Mutating a nanobody against an MqsA family antitoxin

The target was a type II toxin-antitoxin system MqsA family antitoxin from the Bacteroidota/Chlorobiota group, possibly a single domain of it.

Target sequence: MMKKFEYCFLCSGVLVGQQVTKIQTWKGELVGIIENVPAWVCNQCGERYYDAPTLEKIDVLLSKREQPKKNLIVPAYEF

Starting nanobody, numbered sequentially along the chain: DVQLVESGGGLVHPGGSLRLSCAASGRTSSLYATGWFRQAPGKDREFVAAINLRGGSAYYADSVQGRFTISRDNDKNSVYLQMNSLKPEDTAVYYCAAKSGGRGGGGRGKIEYWGRGTQVTVSS

Structure prediction before any mutation:
């Protein structure tokens, strides 16, 4: 697959293809984590860009018809 | 100079669909990418989607969650945003924005052109 070099729509940074961990929240609460999501990430401002197939797959995974691969134990602290 | 004119906004019930159009006129051959932003009352303007006009690659913000599709028609100098499964949270003014290729035509330019916006209202 040929590596694509493009520039961030919001700024002059370079988009870098990488896999990211996407944190899902609802009303400010963590409801899930999706690992290894393919994204284009700006190396200057950090903006993340996704293609349509990727967003569709995320929607399927979060529909509650899919079983999670694992559950993580995450400490929560009170300030 | 480039002028951008949005159309296709309106009032729609939740779950409905709208297709926004952004027609570009003027020196459109200098454009590198065109995209959409939206701004709801009392909120900051946020990125929605963009398309590279030369290669056709489309990119989306996380918030659209697979419900929107950006596309282009080079013969009409137009970019479209197909919005499906609309929710009240999608209510906003939608702005078309474009950037030129910058010096050397390589896509390093800033967003230089903005449309006036088109209102999308999702309400029962």
């Amino acid at each position: 697959m040929m590596k694509k070099f493009e520039y961030c729509f919001l700024c002059s940074g370079v988009l870098v293809g990488q896999q990211v961990t996407k944190i899902q929240t609802w009303k400010g609460e963590l409801v899930g984590i999706i690992e290894n999501v393919p994204a284009w990430v700006c190396n200057q401002c950090g903006e993340r860009y996704y293609d349509a197939p990727t967003l569709e797959k995320i929607d399927v995974l979060l529909s509650k018809r899919e079983q999670p691969k694992k559950n993580l134990i995450v400490p929560a602290y009170e300030f | 100079d480039v002028q951008l004119v949005e159309s296709g906004g309106g009032l729609v019930h939740p779950g409905g669909s709208l297709r926004l159009s952004c027609a570009a006129s003027g020196r459109t051959s200098s454009l590198y990418a065109t995209g959409w932003f939206r701004q709801a009352p009392g909120k900051d303007r946020e990125f929605v989607a963009a398309i590279n006009l030369r290669g056709g690659s489309a990119y989306y913000a996380d918030s659209v969650q697979g419900r929107f599709t950006i596309s282009r028609d080079n013969d009409k100098n137009s970019v479209y945003l197909q919005m499906n499964s609309l929710k009240p949270e999608d209510t906003a003014v939608y702005y078309c924005a474009a950037k030129s290729g910058g010096r050397g035509g390589g896509g390093r330019g800033k967003i230089e052109y903005w449309g006036r916006g088109t209102q999308v209202t999702v309400s029962s």

Every structure and binding effect described here was a computational prediction rather than a measurement.

The first mutant carried Ser57→Pro in the binder's CDR2. The starting design, our first incumbent, had no reliable pose, so the serine had no assignable contacts. With this mutation, affinity for the target was predicted to fall. The mutant also lacked a reliable pose, leaving no contacts to explain the result, and it was dropped.

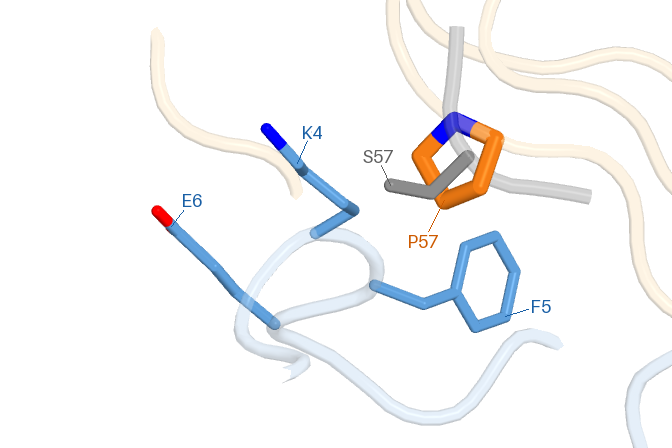
Ser57→Pro near target Lys4, Phe5 and Glu6, with the old side chain gray, the new one orange and target residues blue. The close-ups each come from a single predicted structure, whose polar contacts are dashed; only those that persist from model to model count as bonds in the text.

Ile111→Val shortened a CDR3 side chain whose contacts were likewise unknown. Predicted engagement of the target persisted essentially unchanged. The binding mode remained uncertain, and Ile111 stayed.

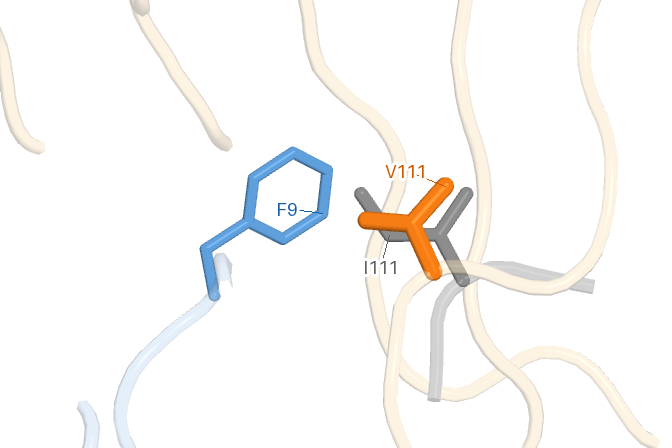
Ile111→Val, with target Phe9.

Tyr59→Leu exchanged a CDR2 aromatic ring, also without established partners, for an aliphatic side chain. Following this mutation, the binder was predicted to bind more strongly. A credible pose appeared, with Leu59 against target Phe5 and Tyr49. The smaller, nonpolar side chain probably fitted this aromatic patch better, and the mutant became the incumbent.

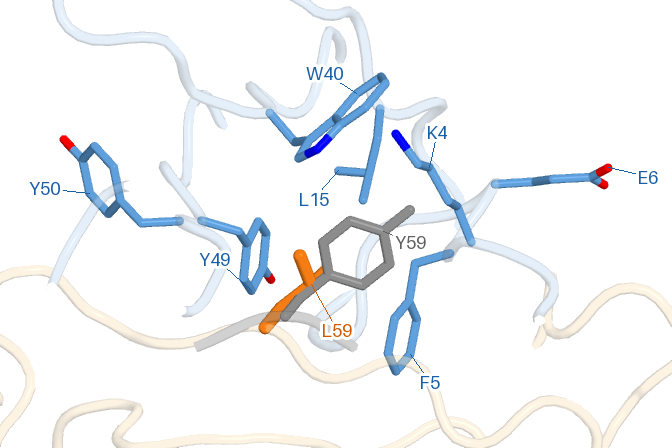
Tyr59→Leu among target Lys4, Phe5, Glu6, Leu15, Trp40, Tyr49 and Tyr50.

Ser57→Tyr replaced a serine that now hydrogen-bonded to the backbone of target Lys3 and lay against Lys4. The computed outcome was a large gain in binding. Tyr57 packed against target Lys4, Phe5 and Asp51 and hydrogen-bonded to Trp40 and Asp51. Binder Leu59 also reached target Tyr50, although binder Asp62 lost its contact with target Lys22, and binder Lys99 its bond to the Cys8 backbone. Tyrosine offers a broad ring tipped with a hydroxyl, which plausibly suited a site with both nonpolar surface and polar partners. It was carried forward with Leu59.

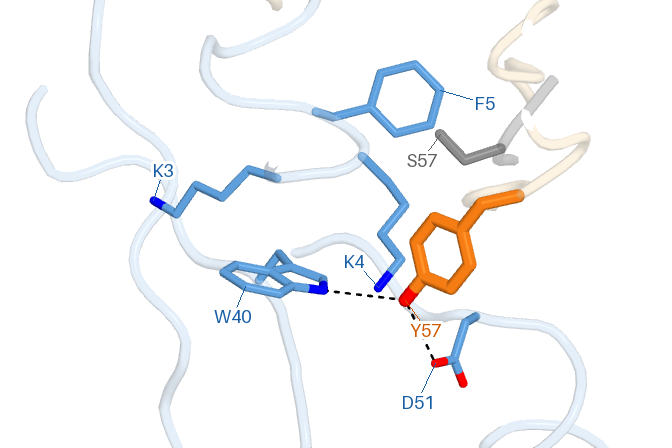
Ser57→Tyr beside target Lys3, Lys4, Phe5, Trp40 and Asp51.

Ile51→Gln and Ala58→Val came together in CDR2. The isoleucine had only grazed target Phe5, while the alanine lightly touched Phe5, Tyr50, Asp51 and Ala52. With both mutations, affinity was predicted to fall steeply. No dependable pose remained. Glutamine may have disturbed the nanobody's own packing, or valine may have crowded the interface, but the two effects could not be separated. Both were discarded.

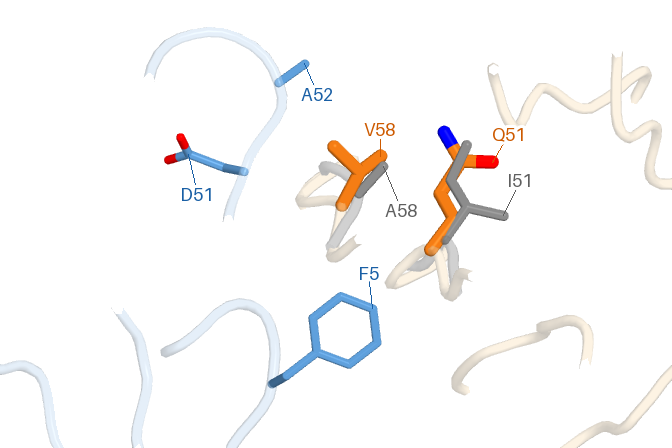
Ala58→Val and Ile51→Gln laid onto the earlier design's pose, with target Phe5, Asp51 and Ala52.

Gly104→Ala added a methyl group at a CDR3 position with no persistent target contact. Modelled engagement of the target stayed about the same. Alanine found no regular partner either, consistent with a position outside the main interface, and the incumbent stood.

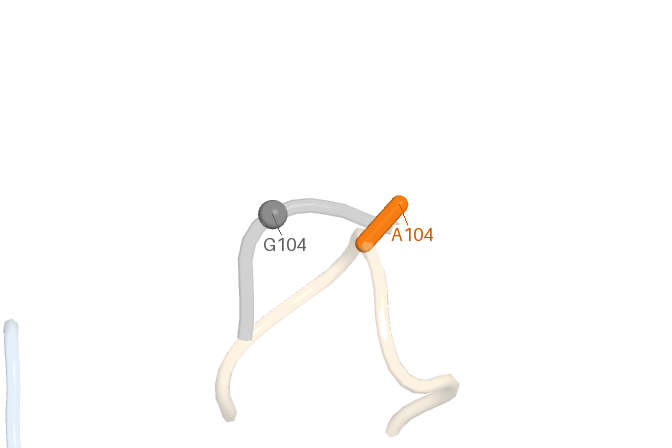
Gly104→Ala, with no target residue close enough to be drawn.

The next mutant combined Asn52→Glu and Gly55→Ser in CDR2. The asparagine had hydrogen-bonded to the backbone of target Lys4 and rested on Phe5, whereas the glycine made no lasting contact. Following these mutations, the binder was predicted to bind more strongly. Glu52 packed against both target residues and formed a salt bridge with Lys4, which Ser55 merely brushed. Binder Arg103 gained a backbone-to-backbone hydrogen bond with target Glu6, while binder Tyr32 and Leu59 lost packing against Phe5 and Tyr50, respectively. Charge pairing was a plausible explanation, though this mutant alone could not apportion credit. Both mutations entered the incumbent.

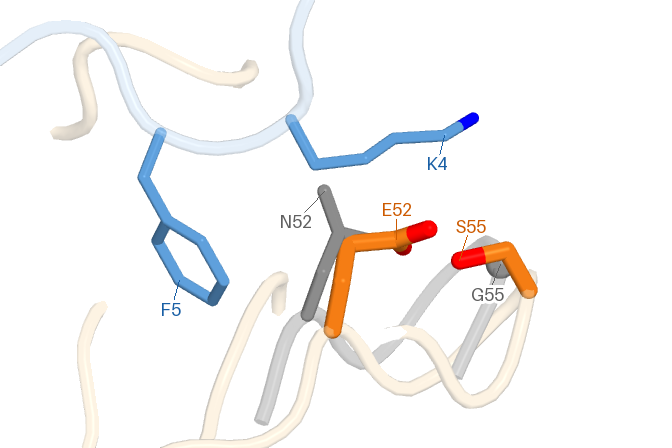
Asn52→Glu and Gly55→Ser beside target Lys4 and Phe5.

Leu59→Tyr restored the original residue where leucine now contacted target Phe5, Phe9, Trp40, Tyr49 and Asp51. The predicted outcome was a large loss of binding. Tyrosine still found partners, lying against target Lys4, Phe5, Leu15, Trp40 and Tyr49 and hydrogen-bonding to the Phe5 backbone, and new contacts arose elsewhere with target Cys8, Phe9 and Leu10. However, binder Tyr32 lost its bond to the Lys4 backbone, Glu52 its packing on Lys4, and Tyr57 its bond to Trp40. The larger ring seemed to be accommodated at its neighbours' expense, showing that new contacts need not add up to a better interface. Leu59 stayed.

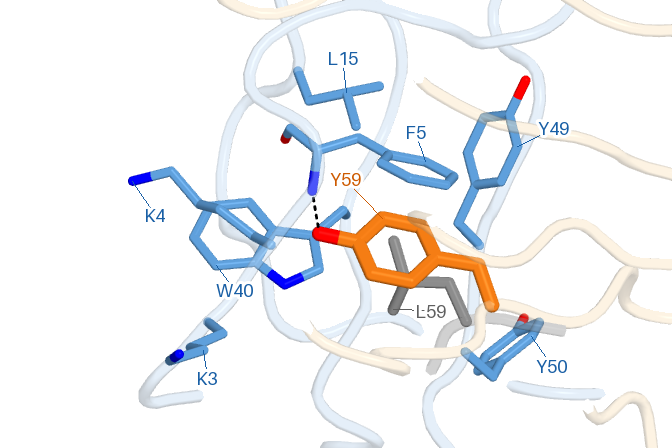
Leu59→Tyr among target Lys3, Lys4, Phe5, Leu15, Trp40, Tyr49 and Tyr50.

Arg103→Lys kept the positive charge of a CDR3 residue that packed against target Lys4 and Glu6 and bonded to Glu6 through its backbone. With lysine there, affinity was predicted to fall. Lys103 made no sustained contact, and binder Leu59 lost target Phe9 and Trp40, although binder Ala33, Phe37 and Ser55 gained packing. Charge alone was apparently insufficient, and arginine's longer reach and flat guanidinium group may have helped hold the loop in place. Arg103 was retained.

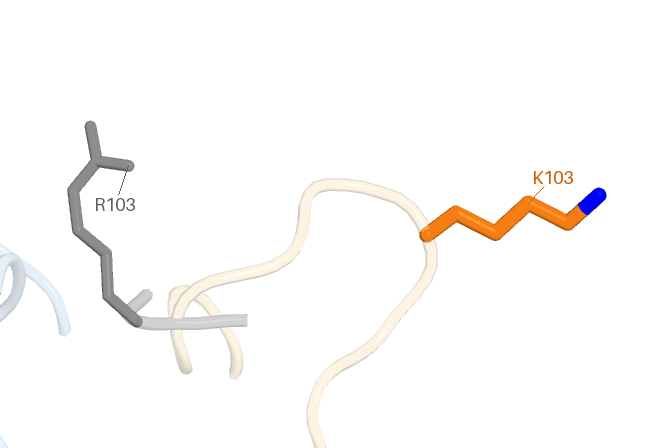
Arg103→Lys, with the old binder laid onto the new pose and no target residue close enough to be drawn.

Ser55→Glu placed an acid where serine only skimmed target Lys4. Predicted engagement of the target persisted much as before. Glu55 did form a salt bridge with Lys4, but binder Glu52 already paired with that lysine in the incumbent, so a second acid perhaps added too little to repay the cost of shedding water. The incumbent kept Ser55.

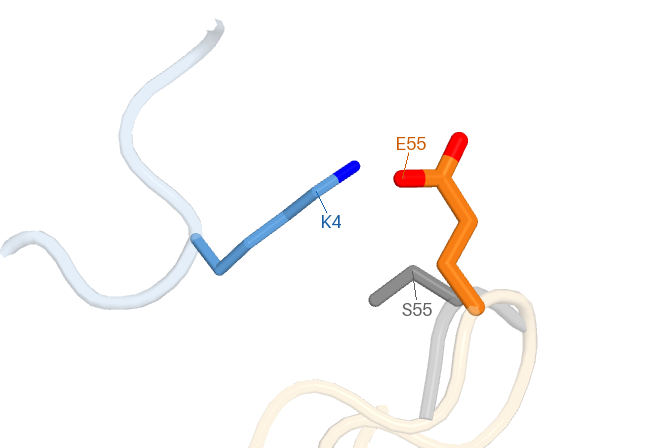
Ser55→Glu beside target Lys4.

Ser55→Gln was then paired with Gly109→Phe in CDR3, where the glycine had lightly touched target Tyr7. Following these mutations, the binder was predicted to bind about as strongly as before. Gln55 packed against target Lys4 and hydrogen-bonded to it, while Phe109 found no steady partner. Unless opposing effects cancelled, extra contact from position 55 again counted for little. Neither mutation was adopted.

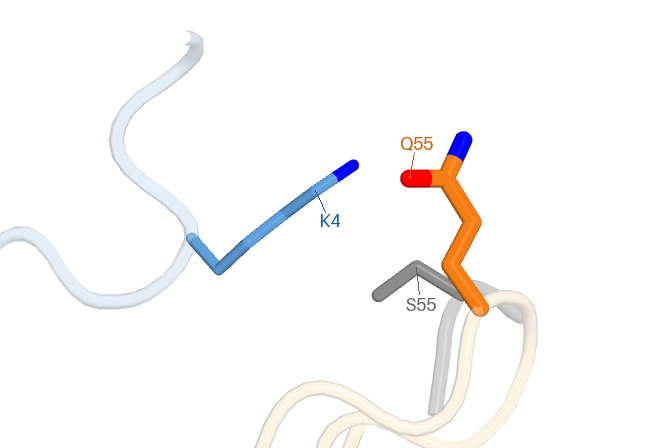
Ser55→Gln beside target Lys4.

Glu52→Gln removed the charge from the binder residue that lay against target Lys4 and Phe5 and formed a salt bridge with Lys4. The computed outcome was a loss of binding. Gln52 kept only the Phe5 contact. Binder Ala50 lost Phe5 and Arg103 lost its backbone bond to Glu6, despite new packing by binder Tyr32 and Phe37. Because glutamine closely matches glutamate in shape, this comparison pointed to the negative charge as the useful feature. Glu52 remained.

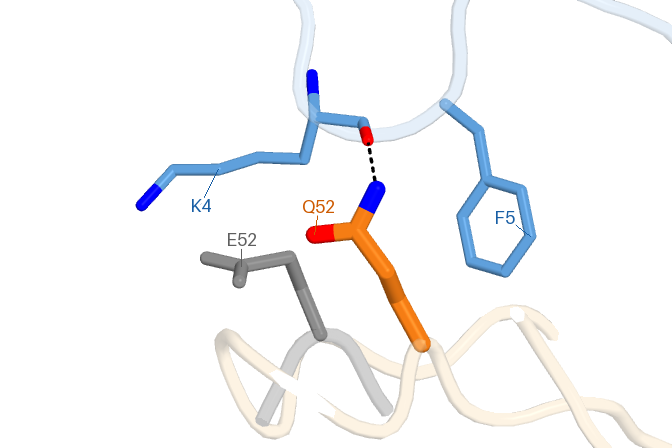
Glu52→Gln beside target Lys4 and Phe5.

Tyr57→Phe was combined with Gly109→Ile. The tyrosine had packed against target Lys4 and Asp51 and hydrogen-bonded to Trp40 and Asp51, while the glycine grazed Tyr7. With this pair, affinity was predicted to fall sharply. Phe57 lay against target Lys4, Phe5, Trp40 and Asp51 but made neither hydrogen bond. Ile109 still only grazed Tyr7, and binder Arg103 lost its backbone bond to Glu6. The missing hydroxyl was a likely cause, although an effect of isoleucine on CDR3 could not be excluded. The pair was rejected.

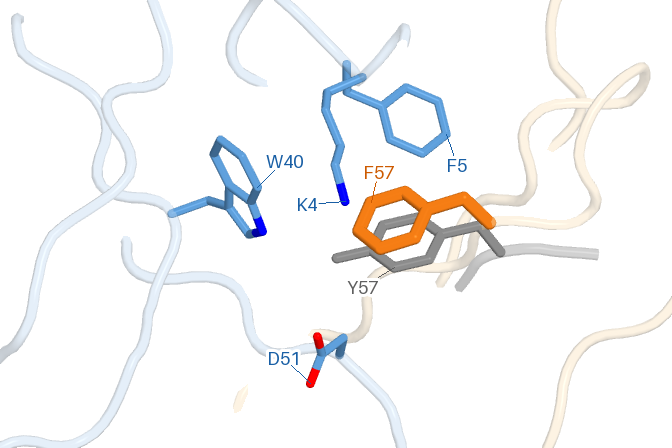
Tyr57→Phe among target Lys4, Phe5, Trp40 and Asp51.

Leu59→Ile and Gly104→Tyr changed the leucine nestled among target Phe5, Phe9, Trp40, Tyr49 and Asp51, and a glycine that now brushed Glu6 and Tyr7. Predicted engagement of the target waned. Ile59 reached only Phe5 and Tyr49, and Tyr104 made no stable contact. Isoleucine branches closer to the backbone than leucine and may have filled the site less well, but the loss could not be assigned to either mutation alone. The incumbent was unchanged.

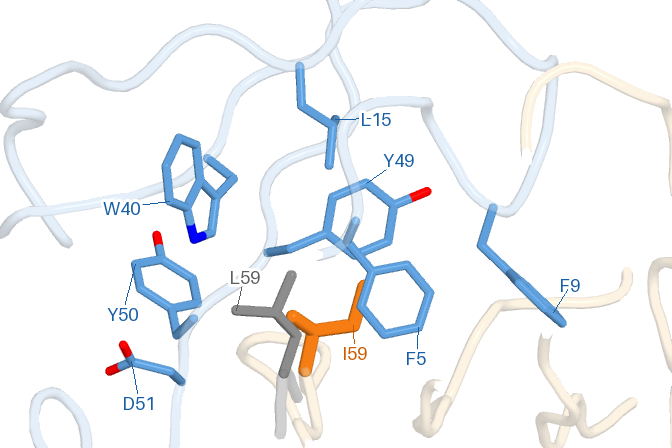
Leu59→Ile among target Phe5, Phe9, Leu15, Trp40, Tyr49, Tyr50 and Asp51.

Ala58→Trp greatly enlarged a CDR2 residue that lightly touched target Tyr50, Asp51 and Ala52. Following this mutation, the binder was predicted to bind much more weakly. Trp58 packed against target Asp51, but the pose shifted. New contacts formed with target Lys3, Phe9 and Leu10, while binder Tyr32 and Glu52 lost interactions with Lys4, and Tyr57 its bond to Trp40. Together with the earlier valine-containing mutant, this suggested little spare room at position 58, so alanine stayed.

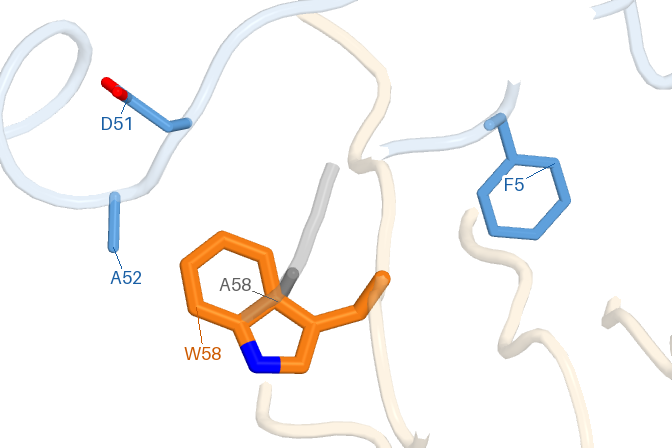
Ala58→Trp beside target Phe5, Asp51 and Ala52.

Tyr57→Pro removed the ring that rested on target Lys4 and Asp51, along with its hydrogen bonds to Trp40 and Asp51. The predicted outcome was a large loss of binding. Pro57 touched only Lys4 and Phe5, and the pose moved. Binder Tyr32 and Glu52 lost interactions with Lys4 and Leu59 lost Phe9, though binder Ala33, Phe37 and Tyr60 found new contacts. Proline cannot supply those hydrogen bonds and restricts the backbone, which might also explain why it fared worse than serine earlier. Tyr57 was kept.

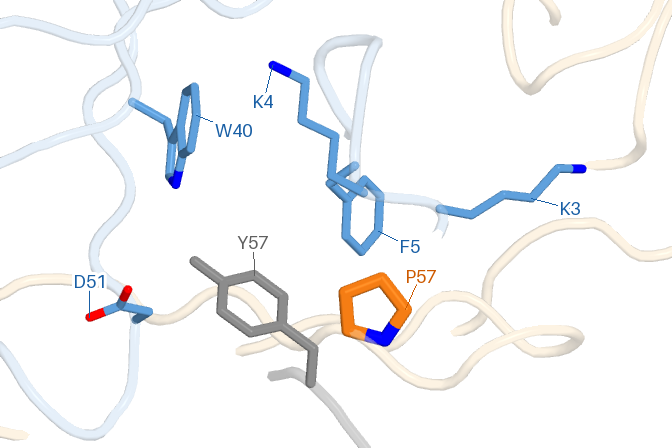
Tyr57→Pro near target Lys3, Lys4, Phe5, Trp40 and Asp51.

The best design overall therefore carried Asn52→Glu, Gly55→Ser, Ser57→Tyr and Tyr59→Leu, all in CDR2. It was predicted to bind far better than the starting nanobody, with a confidently modelled interface.

Final sequence: DVQLVESGGGLVHPGGSLRLSCAASGRTSSLYATGWFRQAPGKDREFVAAIELRSGYALYADSVQGRFTISRDNDKNSVYLQMNSLKPEDTAVYYCAAKSGGRGGGGRGKIEYWGRGTQVTVSS

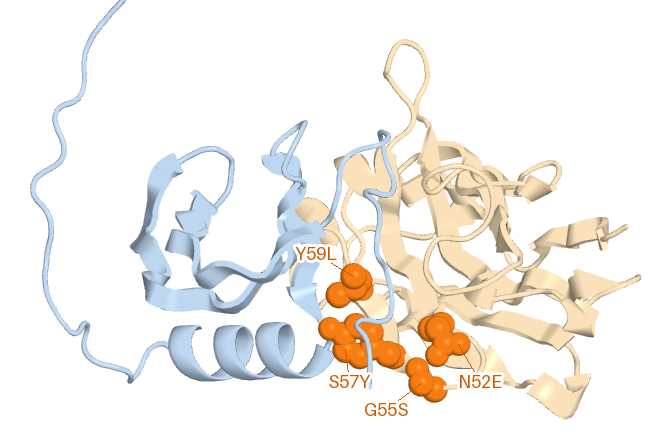
The whole final complex, with the target pale blue, the binder pale orange and side chains that differ from the start as orange spheres.

The predictions favored a binder that covered the target's aromatic patch of Phe5, Phe9, Trp40 and Tyr49 and met the polar groups around it. That meant leucine at binder position 59 for the patch, tyrosine at 57 with a hydroxyl for target Trp40 and Asp51, glutamate at 52 for target Lys4, and arginine at 103 against Lys4 and Glu6. Binder Ala33, Phe37, Phe47 and Ala50 added nonpolar packing, and Tyr32, Tyr60, Asp62 and Arg108 added polar contacts, though none of these was tested by mutation.

The predictions disfavored tyrosine at binder position 59, proline at 57, bulk at 58, a neutral amide at 52 and lysine at 103. Phenylalanine at 57, isoleucine at 59, glutamine at 51 and valine at 58 were suspect, but appeared only in double mutants. Larger side chains at 55, 104 and 109 brought no predicted benefit. What the models favored was a close fit at the aromatic patch that left the surrounding hydrogen bonds and the Lys4 salt bridge intact.